User: Which surface does this minibinder cover on the Roadblock/LAMTOR2 domain-containing protein from Ammoniphilus oxalaticus?

Target: MVLLDEPIASVAVSRSNGSGDMNLNLLASFKDEATKAMFKEAITSAKKGVSKFAQTMPDYDVMIKYKGGLPIHAIHLWLGEKNERSVLVYMTEDQEAFLTTSKATNQLRKVLLEEERN

Starting binder: SIEERFQRKKRKLLEGARPLYAPLKREYEAAMRAVARNGGGEEGERLSQEVLQEYVRGQIPLMRPVMKELRRLRREKEEEEEAEEQQ

Reply: The site in question is a patch of strands and loops, mixing hydrophobic and acidic residues, though the two-helix starting binder has no reliable placement there. All structures and outcomes here are computed predictions, untested by experiment.

User: Does K10F/Y21P/L52F/R71A, spanning both binder helices, damage the interface?

Reply: Yes, predicted binding suffers. Neither design docks convincingly, so contacts cannot explain why.

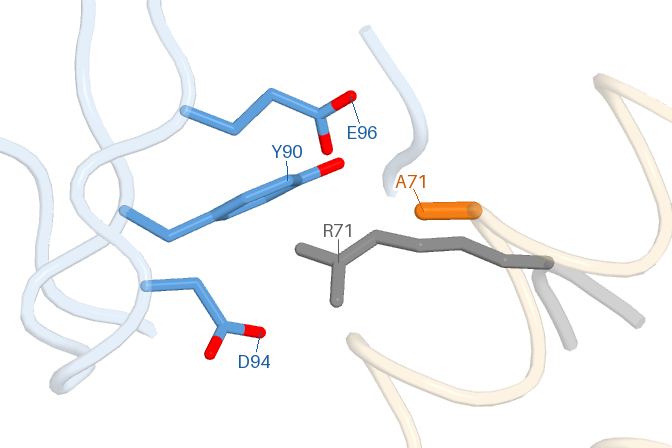
Binder mutation R71A near target Y90, D94 and E96, with the old side chain gray, the new one orange and target residues blue. Throughout, dashed lines are the polar contacts of just the one model drawn; the text goes by what most predictions agree on, which may be fewer bonds.

User: Would M63K, in helix 2, make binding worse or better?

Reply: Worse, by prediction. The placement stays uncertain, so the cost of trading a hydrophobic side chain for a charge cannot be traced to a contact.

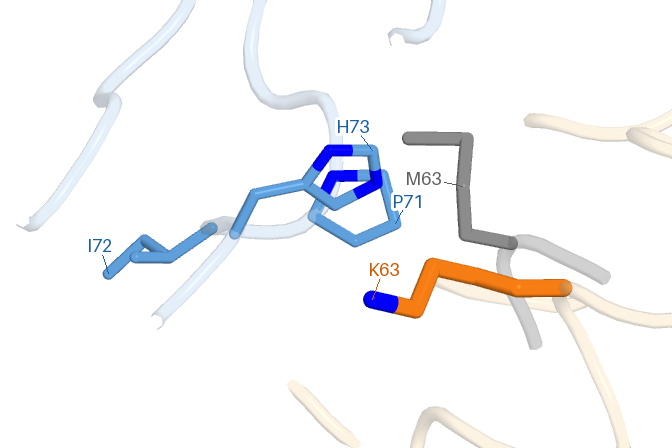
M63K near target P71, I72 and H73, with the old binder overlaid on the new pose.

User: Does L70Q, also in helix 2, leave binding increased, decreased or unchanged?

Reply: Essentially unchanged in the prediction, with docking still unresolved. The starting design remains the current lead.

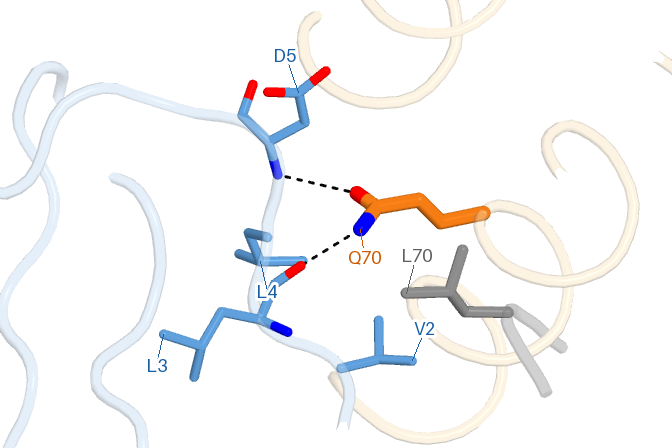
L70Q near target V2, L3, L4 and D5.

User: Is K10V/R18E/Q59R/R64K, across both helices, stronger or weaker than the current lead?

Reply: Weaker, as modelled. Several charges shift, but there is no dependable pose to interpret.

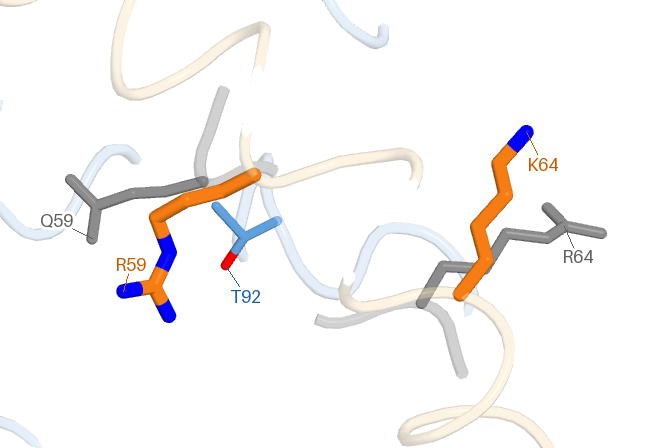
Q59R and R64K near target T92, with the old binder overlaid on the new pose.

User: What's the likely effect of Y21N, in helix 1?

Reply: A large predicted gain in binding, making this the current lead. The binder now settles into a defined position, with its N21 against target P71. A small polar residue plausibly fits beside this loop where a bulky tyrosine cannot.

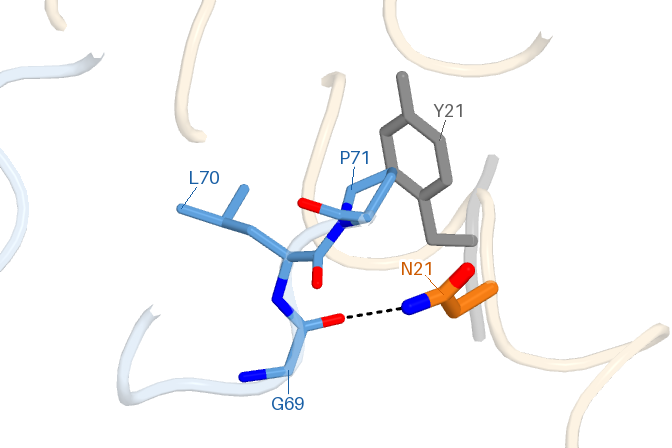
Y21N beside target G69, L70 and P71.

User: Binder P19, in helix 1, makes no lasting target contact. P19A: good idea or bad idea?

Reply: Good idea: predicted affinity rises, and the mutation is kept. Alanine makes no lasting contact either, but binder L14 and A17 now meet target L70 and P71, and binder R18 hydrogen-bonds to the target's G68 backbone. Binder R74 leaves target V2. Removing a helix-breaking proline probably seats helix 1 better.

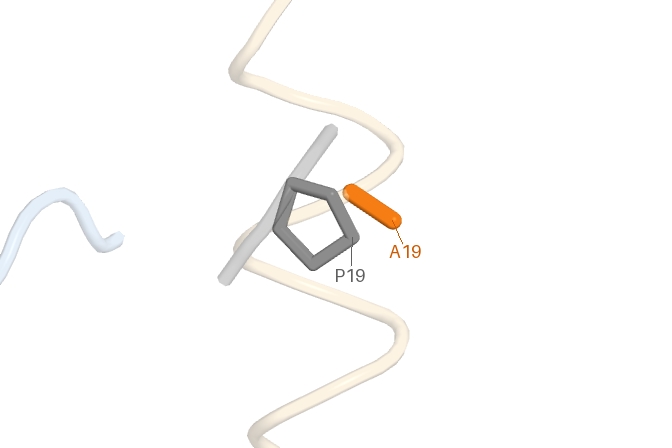
P19A, with no target residue close enough to draw.

User: Binder K10 and R74 form salt bridges with target D5, binder R18 engages target E6, G68 and L70, and binder I60 rests on target A74 and M91. Does K10R/R18Y/I60R/R74W damage the interface?

Reply: Yes, predicted binding suffers badly. Binder R10 keeps its salt bridge, but Y18 only meets target G69, and W74 grazes target V2. Binder R60 turns to target G20, D21 and T92. Its new salt bridge probably cannot repay the lost hydrophobic packing and charge pairs, though no single mutation is isolated.

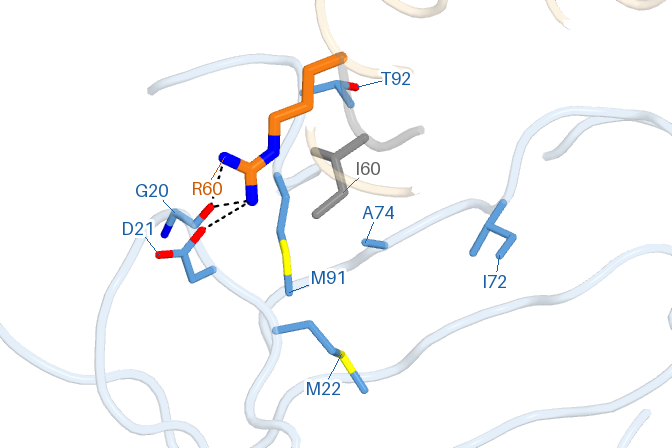
I60R among target G20, D21, A74, M91 and T92.

User: Binder L14 touches target L4, E6 and L70, while binder L62 and L70 touch target P71 and V2. With R18 changing too, would L14I/R18K/L62F/L70K be worse or better?

Reply: Worse, by prediction. Binder I14 and F62 keep those partners, and K70 gains a salt bridge to target D5. Binder K18, however, loses arginine's bonds to target E6 and G68. Lysine's shorter reach and fewer hydrogen-bond donors may contribute.

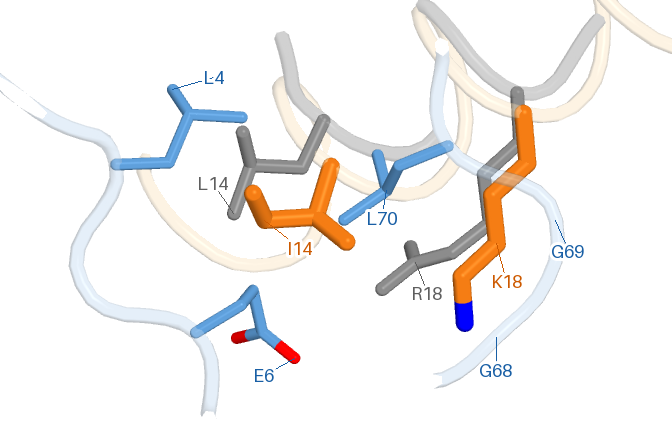
L14I and R18K near target L4, E6, G68 and L70.

User: Binder G44, in helix 2, has no stable target partner. How would you classify G44A?

Reply: Predicted binding is unchanged. Alanine also stays off the target, and a new contact between binder R74 and target V2 brings no evident benefit.

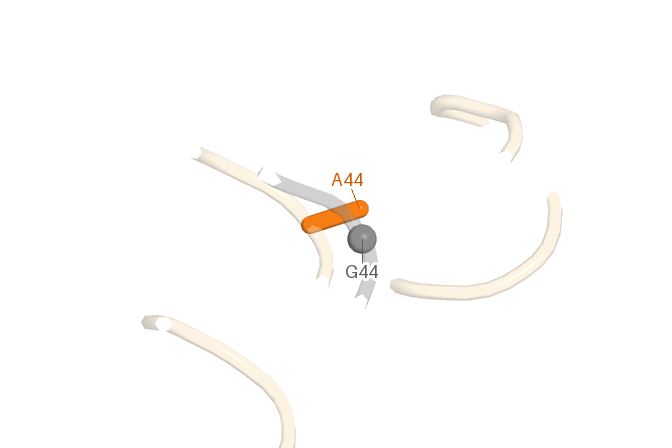
G44A, with no target residue nearby.

User: Binder K10, R18 and R57 pair with target D5, E6 and D21, and binder L52 lies against target L24. Is K10N/R18L/L52F/R57Y stronger or weaker?

Reply: Far weaker, as modelled, and the variant no longer docks reliably. Removing three positive partners of acidic loop residues is a plausible cause, although L52F may contribute.

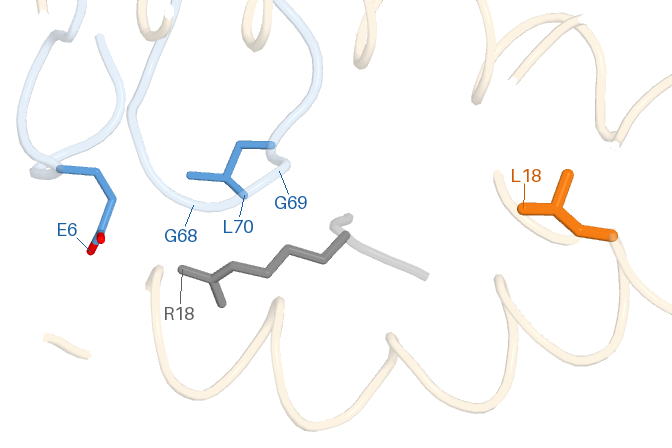
R18L near target E6, G68 and L70, with the variant overlaid on the earlier pose.

User: Binder N21 and Q59 both touch target P71 and hydrogen-bond to the target backbone at G69 and I72, respectively. What's the likely effect of R18F/N21L/R57K/Q59F, which also replaces two salt-bridging arginines?

Reply: A large predicted loss, again without a trustworthy placement. Phenylalanine and leucine side chains cannot make those hydrogen bonds, which may help locate the binder.

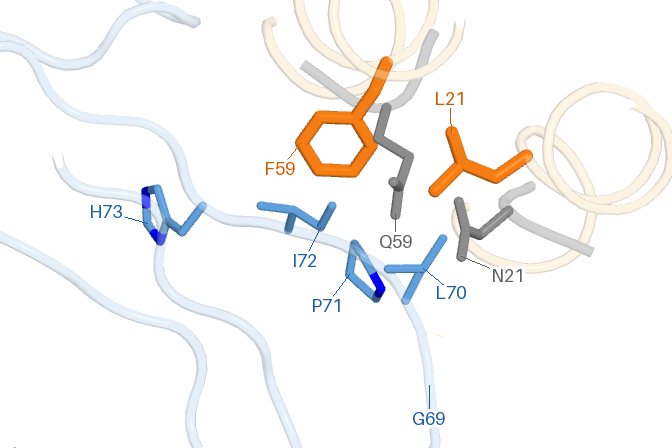
Q59F and N21L near target G69, P71 and I72.

User: N21S alone shortens that contact to target G69 and P71. Good idea or bad idea?

Reply: Neither, really: predicted binding holds, and the current lead keeps asparagine. Serine still touches target P71 but loses the hydrogen bond, and binder R18 loses its bridge to target E6. Small size and polarity at position 21 seem more important than either bond.

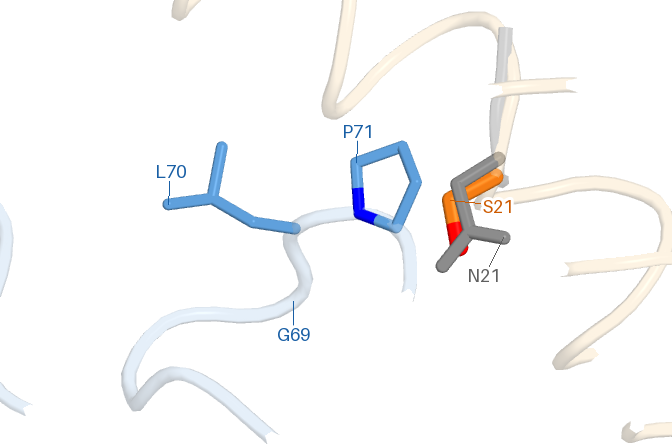
N21S beside target G69, L70 and P71.

User: Binder L24 and K25 in helix 1, and P61 and P65 in helix 2, lack persistent target contacts. Does L24I/K25M/P61A/P65V damage the interface?

Reply: No, it is predicted to benefit binding, and all four mutations join the current lead. Only M25 reaches the target, at G69, while contacts from binder A17 to target P71 and binder V56 to target M63 lapse. Replacing two prolines may steady helix 2, but the credit belongs to the group.

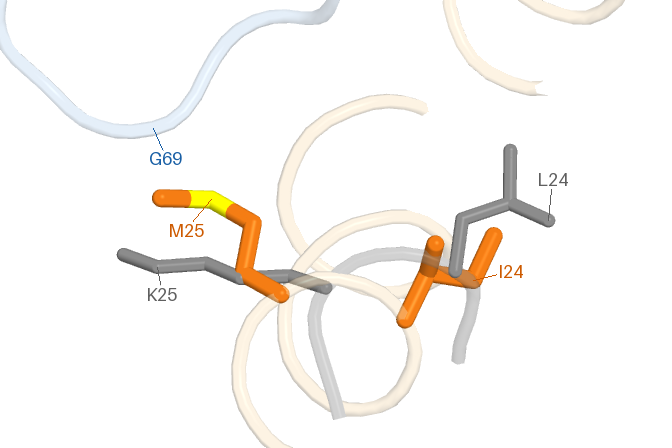
K25M and L24I with target G69.

User: Binder R33, in helix 1, sits off the interface. Would R33A be worse or better?

Reply: Neither, by prediction. Alanine likewise has no partner, and a new contact between binder R64 and target E93 makes no apparent difference.

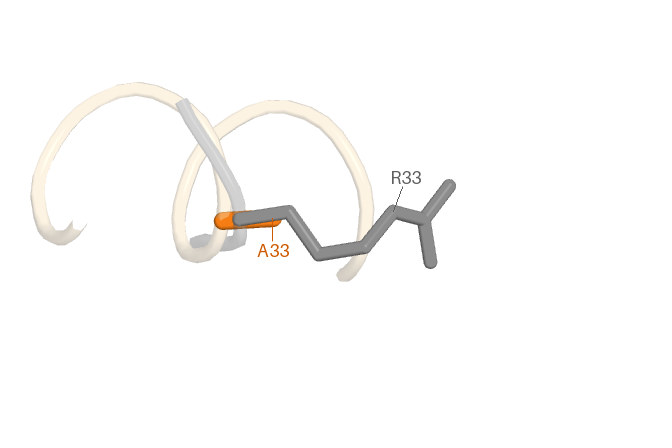
R33A, with no target residue in range.

User: Binder Y55, in helix 2, just brushes target I72. Is binding increased, decreased or unchanged with Y55N?

Reply: Unchanged, as computed. Asparagine makes no lasting contact, and binder M25 leaves target G69, suggesting neither contact is essential.

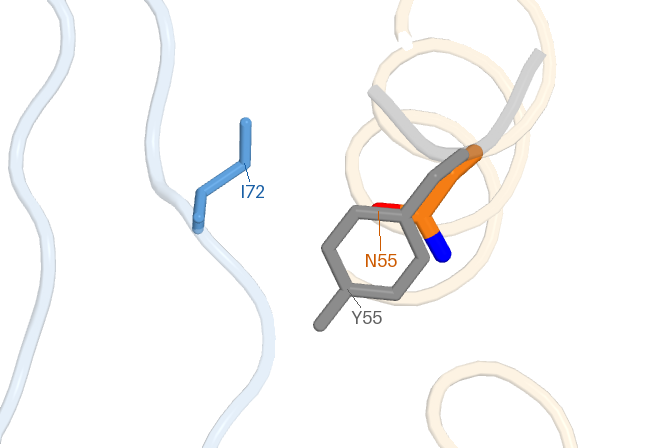
Y55N near target I72.

User: Binder G39 lies in the connecting loop, without a target partner. Is G39Y stronger or weaker?

Reply: Neither, it is predicted to be on par with the current lead, which stays. Tyrosine finds no partner either, probably explaining the tolerance.

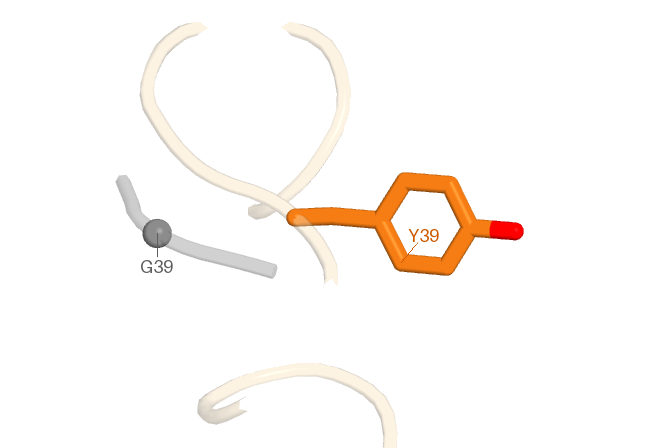
G39Y, with the old binder overlaid on the new pose and no target residue nearby.

User: In helix 2, binder Q59 holds target P71 and I72, L62 touches target P71, M63 nestles among target Y66, P71, I72 and H73, and R64 meets target T92. What's the likely effect of Q59H/L62I/M63V/R64N?

Reply: A large predicted loss. Binder H59, I62 and N64 retain their partners, but V63 no longer reaches target Y66 or I72. Short, branched valine may underfill methionine's space, though the other mutations could share the blame.

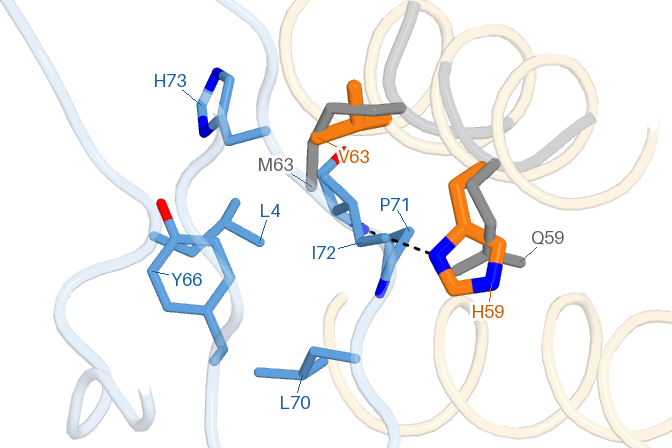
M63V and Q59H among target Y66, P71, I72 and H73.

User: Binder L52 touches target L24, and binder R71 pairs with target D94. Changing them alongside those same L62 and M63 contacts gives L52V/L62W/M63L/R71N. Good idea or bad idea?

Reply: Bad idea: predicted binding drops sharply. Binder V52 and W62 keep their partners, but L63 trades target Y66 and I72 for L4, and binder N71 loses the salt bridge. Binder Q59 also loses its hydrogen bond to target I72. Together, the mutations probably disturb the fit around target P71.

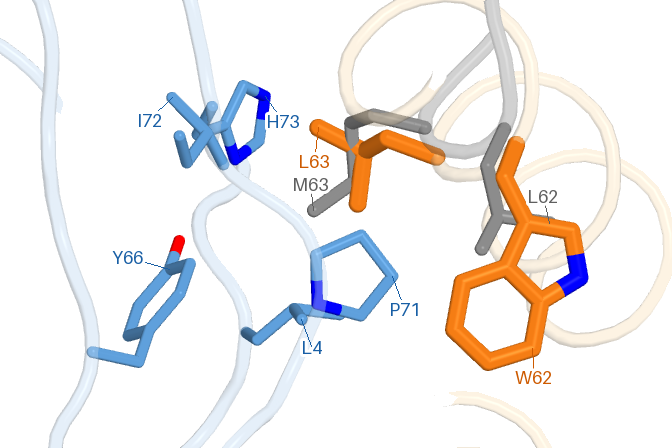
M63L and L62W among target L4, Y66, P71, I72 and H73.

User: Which design is best overall?

Reply: The one carrying P19A/Y21N/L24I/K25M/P61A/P65V, which has a confidently modelled interface and is predicted to bind far better than the start.

Final binder: SIEERFQRKKRKLLEGARALNAPIMREYEAAMRAVARNGGGEEGERLSQEVLQEYVRGQIALMRVVMKELRRLRREKEEEEEAEEQQ

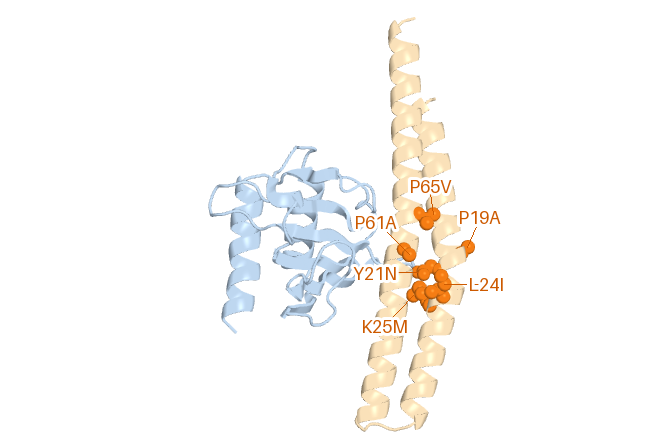
The final complex, with the target pale blue, the binder pale orange and side chains that differ from the start as orange spheres.

User: What does this target want from a binder?

Reply: The predictions favor a close fit around target residues 68 to 73. That means a small polar residue, asparagine or serine, at binder position 21, backbone hydrogen bonds from binder R18 and Q59, and a long, flexible methionine at binder position 63. Hydrophobic binder L14, L52, V56, I60, L62 and M67 extend the packing, while binder K10, R18, R57 and R71 complement target D5, E6, D21 and D94.

They also favor removing helical prolines, most clearly at binder position 19, and tolerate the changes tried at 33, 39, 44 and 55. They argue against bulk at 21 and, on the evidence of combined mutations only, against a charge at 60, branched replacements at 63, or stripping away the positive residues that face the target's acidic loops.